A histidine on one of the target's helices sits beside a patch of nonpolar side chains, with a strand edge and several loops nearby. The target is peptide deformylase from Hyphomicrobiales, and the binder is a 77-residue minibinder.

Target: MTIRRILKFPHPDLRARAEVVTVFDDGLQQLVADLLDTMRDAPGIGITAPHVGVLKRVVVIELADGQGVRSYINPAIEWASDVLVRNMEGSVSMPGMNDEVERPAAIRIRYQDVSGTAQTQEADGLLAVCLQHEIDQLDGIFWLYRLSRLKRDRLIKRFEKQQRIQIA

Starting binder: RRRYKVSVEGGRVYVTLSPQFSVMYHNAGLYEEVQRELEERLPEDASDDETYDLAQELQAEARREAIANGLDPDDDQ

A model of the two together, with the target as the first chain:
Amino acid sequence: MTIRRILKFPHPDLRARAEVVTVFDDGLQQLVADLLDTMRDAPGIGITAPHVGVLKRVVVIELADGQGVRSYINPAIEWASDVLVRNMEGSVSMPGMNDEVERPAAIRIRYQDVSGTAQTQEADGLLAVCLQHEIDQLDGIFWLYRLSRLKRDRLIKRFEKQQRIQIA
Amino acid sequence: RRRYKVSVEGGRVYVTLSPQFSVMYHNAGLYEEVQRELEERLPEDASDDETYDLAQELQAEARREAIANGLDPDDDQ
């Protein structure tokens, strides 16, 4: 069990595009295991390797839906619905800050499992929202950059104020 | 223990599934209805997906009702 340090906004790796995974070895499996442990400790229902400072296209999701832990390597959205849903989103990398984001209600993705085998999955509901949030992170799109500039600037100022108080 | 929390903050209702994801309702007056619907319609061992789906259904219904009554649920800031 290894808990990795979660990077906090505005760490530059949170805006960096993560690199494609080309080697499917024991190191990848260890990274996935570490991400799972880190996510459970946070706690969260989704995490990416960039959240812990590893710029690789790796996502881990765990929903209480009987399907266990889901690992997605090199995920990409192939299709997204015209139907949209609204959710309050935040990040383990910016605790205490949430705002409403609108996203496609359903998607289809291509990805690889930890063995490197190609997979396709259709998702709706909570899984679709989580996948889109985490894939954005792999593309260097931290969630608050989905907000209007006015909302984003206000959240950043509030977070910076919060961090100064906690230093004391 | 249910895997969700229903709360009121700043005149709004939130059904929170994790610190990073919740479903928001524009009017604090919806608190008791949302809480009751979730308690009555979800099984005791409801999955996160089942909870989210019902919460989204309730949000859509509340938004339609507000619009039908001449309110803009996005302006209640």

All structures and outcomes here are computed, not measured. Target residues, such as that histidine, target H133, are always marked; the others are the binder's. Each mutant is compared with the parent sequence, the best design so far.

## Position 56

Problem: Q56, in helix 2, touches target V85 and hydrogen-bonds to target N87 and the R86 backbone. What does Q56→M do?

Solution: It is predicted to be beneficial and joins the parent sequence. Methionine keeps only the V85 contact, while Q20 gains hydrogen bonds to the backbone of target I45 and G46. The benefit may come from that resettling.

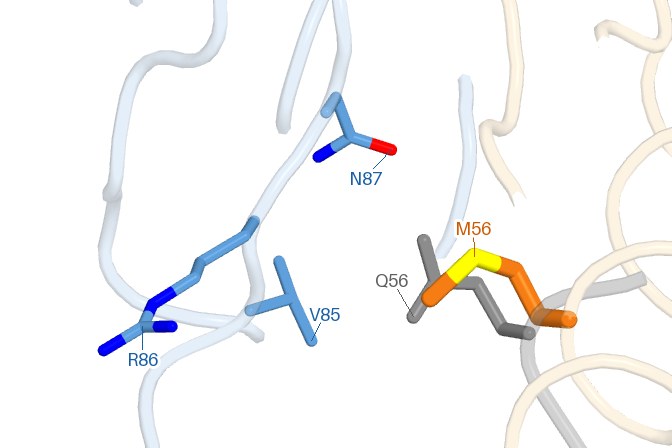
Q56→M beside target V85, R86 and N87, with the old side chain gray, the new orange and target residues blue. These views use one predicted model apiece and draw its polar contacts as dashes; the text counts only contacts that most of the models share.

## Positions 14 and 52

Problem: Y14 rests on target M88; Y52 hydrogen-bonds to target N87 and touches G125 and L126. How does Y14→H/Y52→F fare?

Solution: Predicted affinity falls sharply. H14 only grazes target M88, and F52 reaches target V129 but loses the hydrogen bond. Either loss could matter.

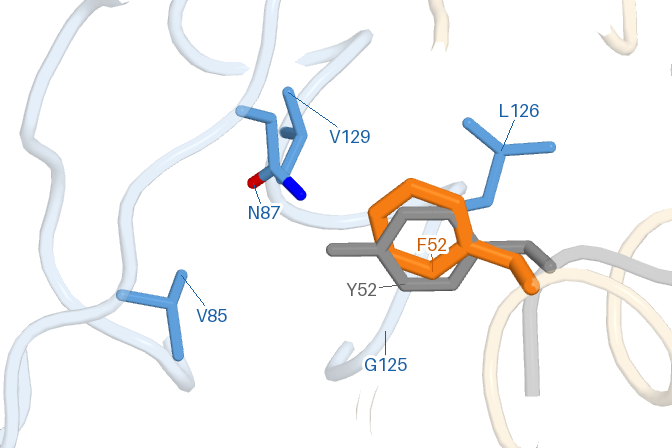
Y52→F near target N87, L126 and V129.

## Positions 35 and 51

Problem: Q35 and T51, on different helices, make no lasting target contact. Does Q35→K/T51→V matter?

Solution: The pair is predicted to be neutral and is not kept. Neither new side chain engages the target.

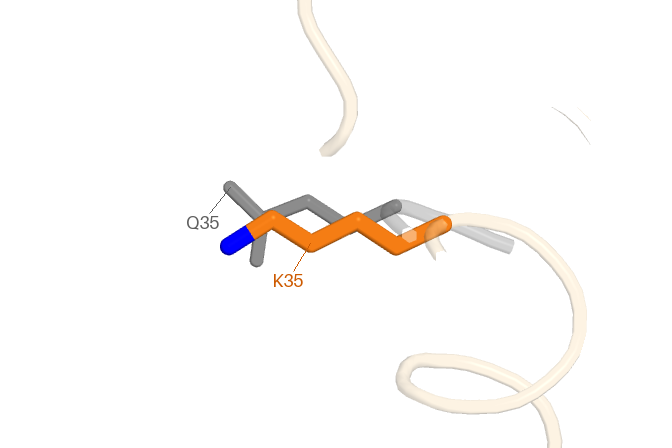
Q35→K, with no target residue close enough to draw.

## Positions 25 and 49

Problem: Y25, in strand 3, has no steady contact, and D49, in helix 2, brushes target L63 and L126. What about Y25→F/D49→E?

Solution: This is predicted to be strongly deleterious. E49 presses against both leucines and hydrogen-bonds to target backbone, but approaches target D65, so repulsion may outweigh those gains. F25 stays uninvolved, though it could affect the fold.

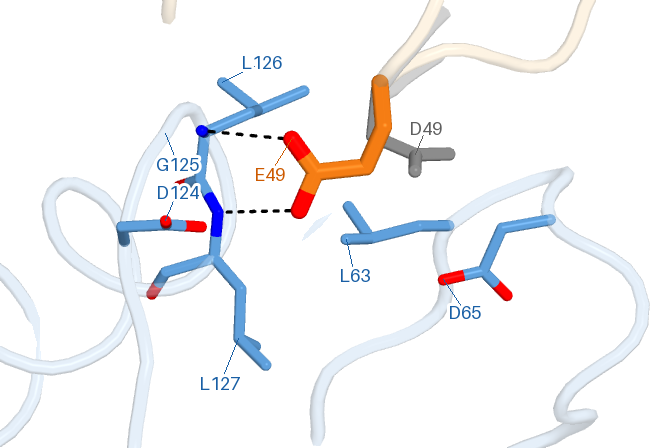
D49→E near target L63, D65 and L126.

## Position 19

Problem: P19, in a loop, touches target P43, and its backbone hydrogen-bonds to target N98. What follows from P19→G?

Solution: Predicted affinity drops steeply. Both interactions disappear, and neighboring S18 and Q20 lose some packing. Flexible glycine probably relaxes a loop that proline holds in shape.

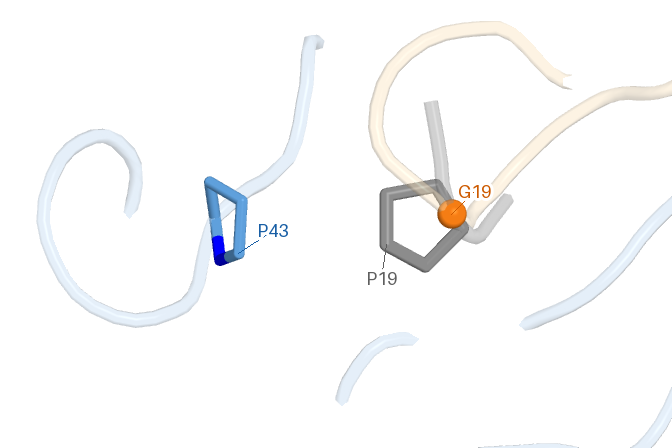
P19→G beside target P43.

## Positions 17 and 22

Problem: L17, in strand 2, meets target L126, and S22, in strand 3, pairs its backbone with target M88. What does L17→M/S22→L do?

Solution: Predicted affinity falls greatly, and the binder cannot be placed reliably. Leucine might crowd the strand pairing, but the two replacements cannot be separated.

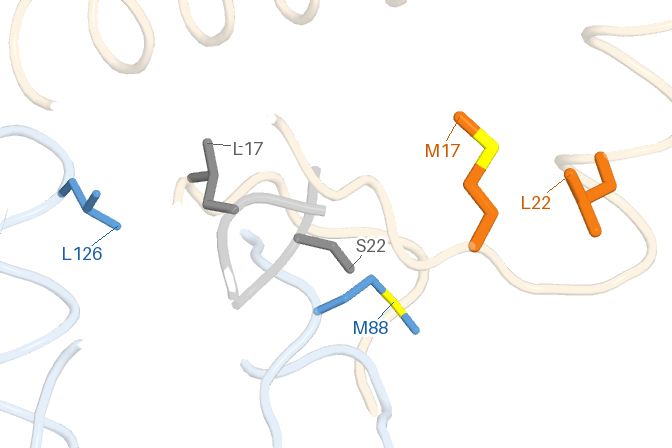
L17→M/S22→L overlaid on the parent pose, near target M88 and L126.

## Positions 19 and 47

Problem: P19 contacts target P43 and N98, while S47, in another loop, touches target D65. How does P19→Y/S47→F fare?

Solution: It is predicted to be highly deleterious, leaving the binding mode uncertain. Either large ring may be hard to accommodate.

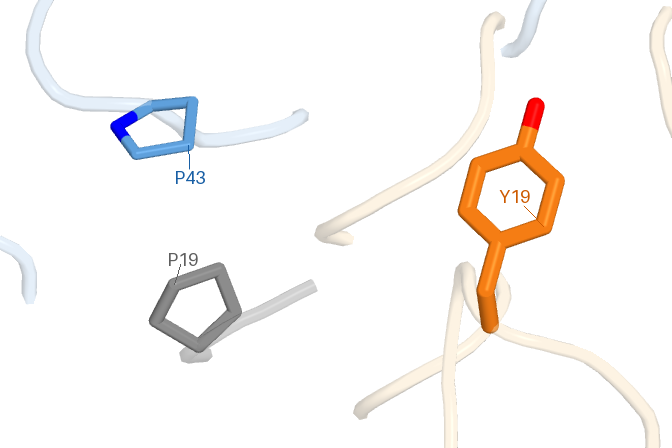
P19→Y overlaid on the parent pose, beside target P43.

## Histidine at 19

Problem: Proline's ring lies against target P43. What happens with a different ring, P19→H?

Solution: Predicted affinity falls. H19 retains the contacts with target P43 and N98, so they do not explain it; proline's backbone restraint may be what is missing.

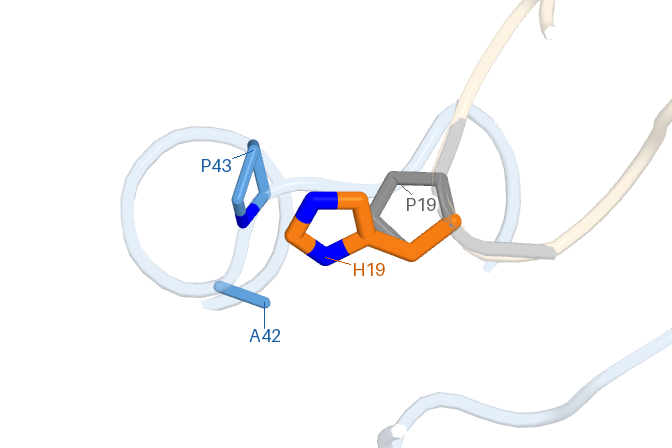
P19→H near target A42 and P43.

## Position 52

Problem: Y52 offers both ring packing and a hydrogen bond to target N87. What does Y52→F do alone?

Solution: It is predicted to be deleterious. The packing survives but the bond does not, suggesting that the hydroxyl matters. The larger fall with Y14→H/Y52→F hints that H14 carries its own cost.

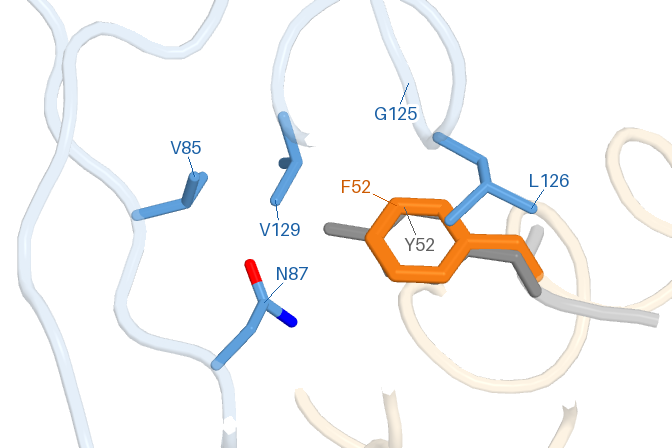
Y52→F near target N87, G125 and L126.

## Positions 14 and 20

Problem: Y14 touches target M88. The loop residue Q20 lies against target G44, G90 and V92 and hydrogen-bonds to the I45, G46 and G90 backbones. What about Y14→F/Q20→M?

Solution: Predicted affinity declines. F14 keeps its contact, and M20 keeps the backbone pairing with target G90 but cannot bond to target I45 and G46. Losing the amide is the likelier cause, though it is not isolated.

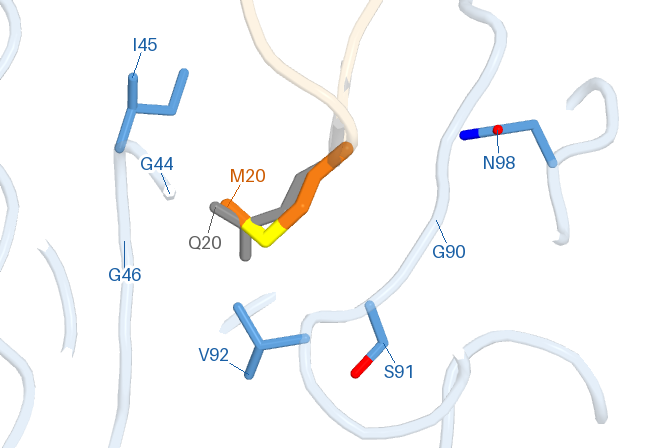
Q20→M among target I45, G46, G90 and V92.

## Positions 3 and 49

Problem: R3, near the N-terminus, touches target A64, and D49 skims target L63 and L126. What follows from R3→Y/D49→S?

Solution: The mutant is predicted to be strongly deleterious. Y3 loses its contact, and S49 makes only glancing ones. These small changes hardly explain so large a fall.

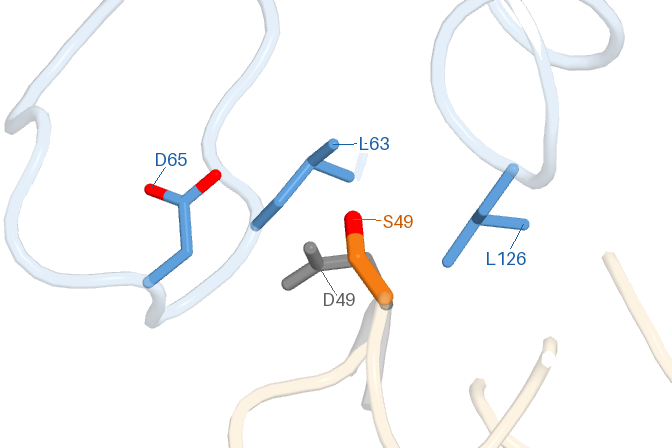
D49→S near target L63, D65 and L126.

## Positions 20 and 21

Problem: Q20 bonds to target backbone, and F21, in strand 3, nestles among target I45, E89, L126, V129, C130 and H133. How does Q20→F/F21→Y fare?

Solution: Predicted affinity plunges. F20 lacks the bonds to target I45 and G46, and Y21 loses target H133. A hydroxyl may also suit this largely nonpolar pocket poorly.

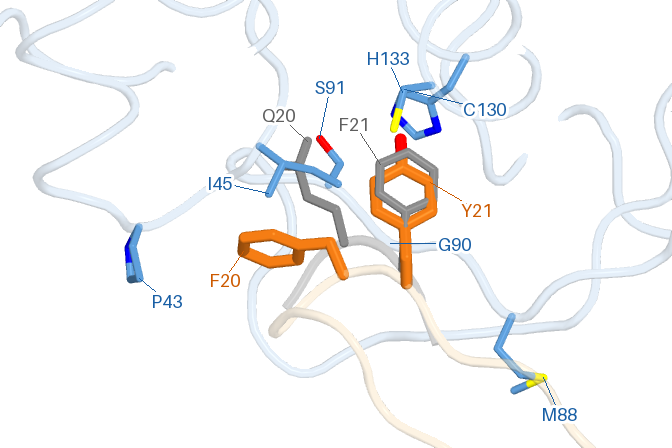
Q20→F/F21→Y near target I45, G90, C130 and H133.

## Positions 41 and 48

Problem: R41, in helix 1, has no steady contact. D48, in helix 2, touches target L63 and pairs with its backbone. What does R41→Q/D48→Y do?

Solution: Predicted affinity rises, and both replacements join M56 in the parent sequence. Y48 keeps the backbone bond and spreads over target I45, L63 and A64, while M56 leaves target V85. A ring plausibly suits this nonpolar surface better than a carboxylate, although Q41, still without contacts, may contribute.

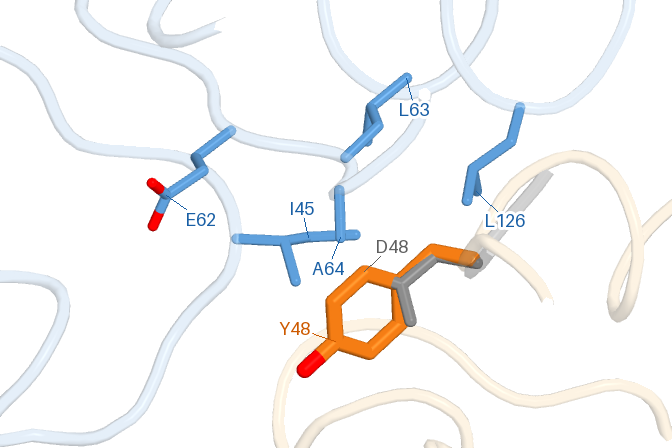
D48→Y near target I45, L63 and A64.

## Positions 5 and 63

Problem: Neither K5, in strand 1, nor R63, in helix 2, now holds a target contact. What about K5→E/R63→E?

Solution: It is predicted to be severely deleterious, with no dependable docking. Contacts offer no explanation; two charge reversals might disturb the fold or the overall electrostatics.

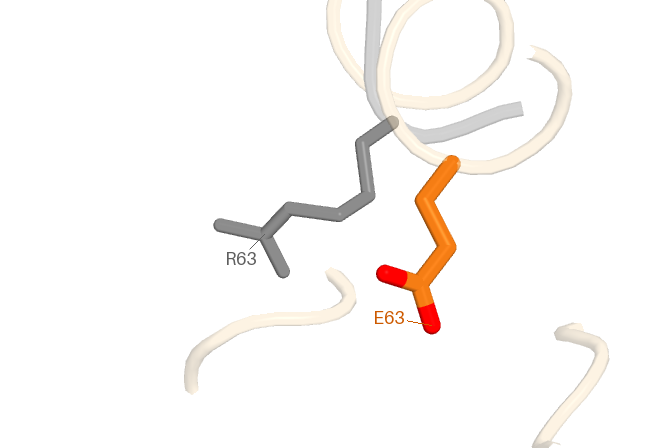
R63→E overlaid on the parent pose, with no target residue close enough to draw.

## Position 35

Problem: Q35, in helix 1, still has no steady contact. What does Q35→K do alone?

Solution: Predicted affinity falls sharply, although K35 does not engage the target either, leaving the result unexplained. The earlier neutral mutant included V51 and had a different parent sequence, so context may matter.

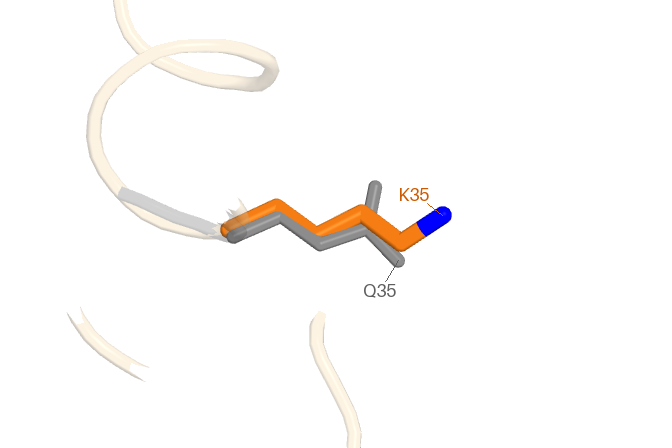
Q35→K, the old binder overlaid on the new pose, with no target residue close enough to draw.

## Positions 21 and 52

Problem: F21 occupies the pocket by target H133, and Y52 bonds to target N87 while touching G125 and L126. What follows from F21→W/Y52→Q?

Solution: The pair is predicted to be strongly deleterious, and no trustworthy complex emerges. Tryptophan may overfill the pocket, and glutamine gives up a ring.

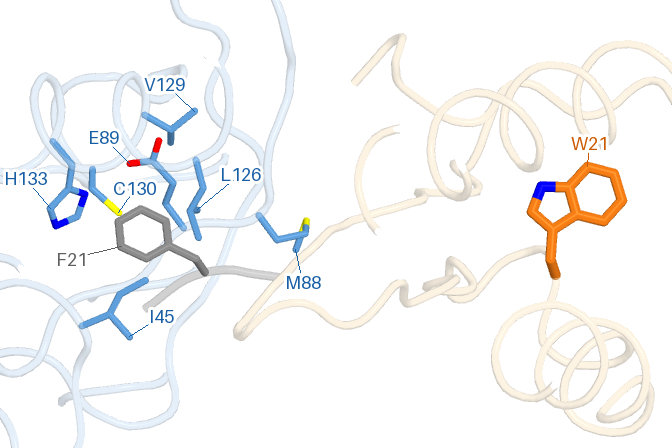
F21→W overlaid on the parent pose, among target I45, V129, C130 and H133.

## Tyrosine at 19

Problem: P19 still contacts target P43 and N98. What does P19→Y do alone?

Solution: Predicted affinity drops heavily. Y19 touches target A42, P43, S91 and V92, but the bond to target N98 goes, as does S18's contact with target I45. As with glycine and histidine, loop shape may be the issue.

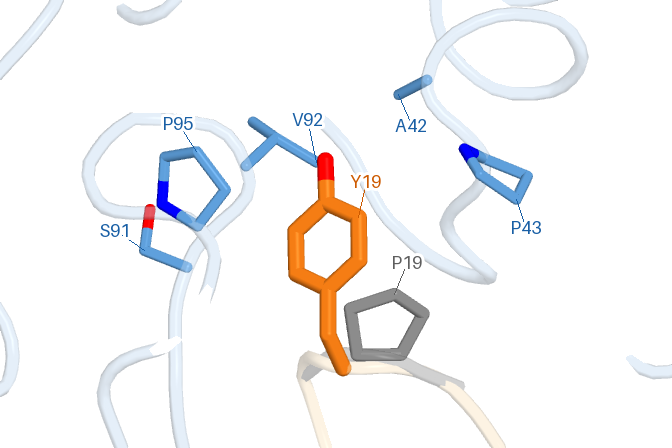
P19→Y near target A42, P43, S91 and V92.

## What the target wants

The best design carries R41→Q/D48→Y/Q56→M and is predicted to bind far better than the start, with a confidently modelled interface.

Final binder: RRRYKVSVEGGRVYVTLSPQFSVMYHNAGLYEEVQRELEEQLPEDASYDETYDLAMELQAEARREAIANGLDPDDDQ

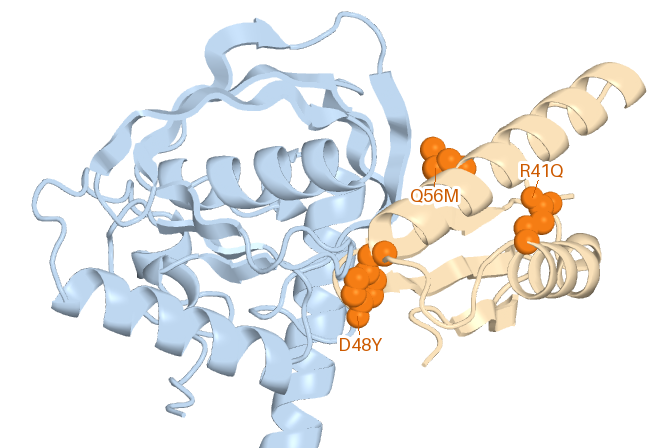
The final complex, target pale blue and binder pale orange, with changed side chains as orange spheres.

The predictions favor a core of proline at 19, an amide at 20 that bonds to the backbone of target I45 and G46, and phenylalanine at 21 in the pocket by target H133. Y14, S22 and M24 line up along target M88, L17 meets target L126, and D74 forms a salt bridge with target R86. On helix 2, they favor tyrosine at 52 for its bond to target N87, methionine over glutamine at 56, and tyrosine at 48, tested only alongside Q41.

They disfavor replacing P19 or removing the hydroxyl of Y52. Paired mutants also caution against larger rings at 21, nonpolar side chains at 20, bulk at 22 and glutamate at 49 near target D65. Even positions without contacts can be costly to change, and extra contacts do not guarantee higher predicted affinity.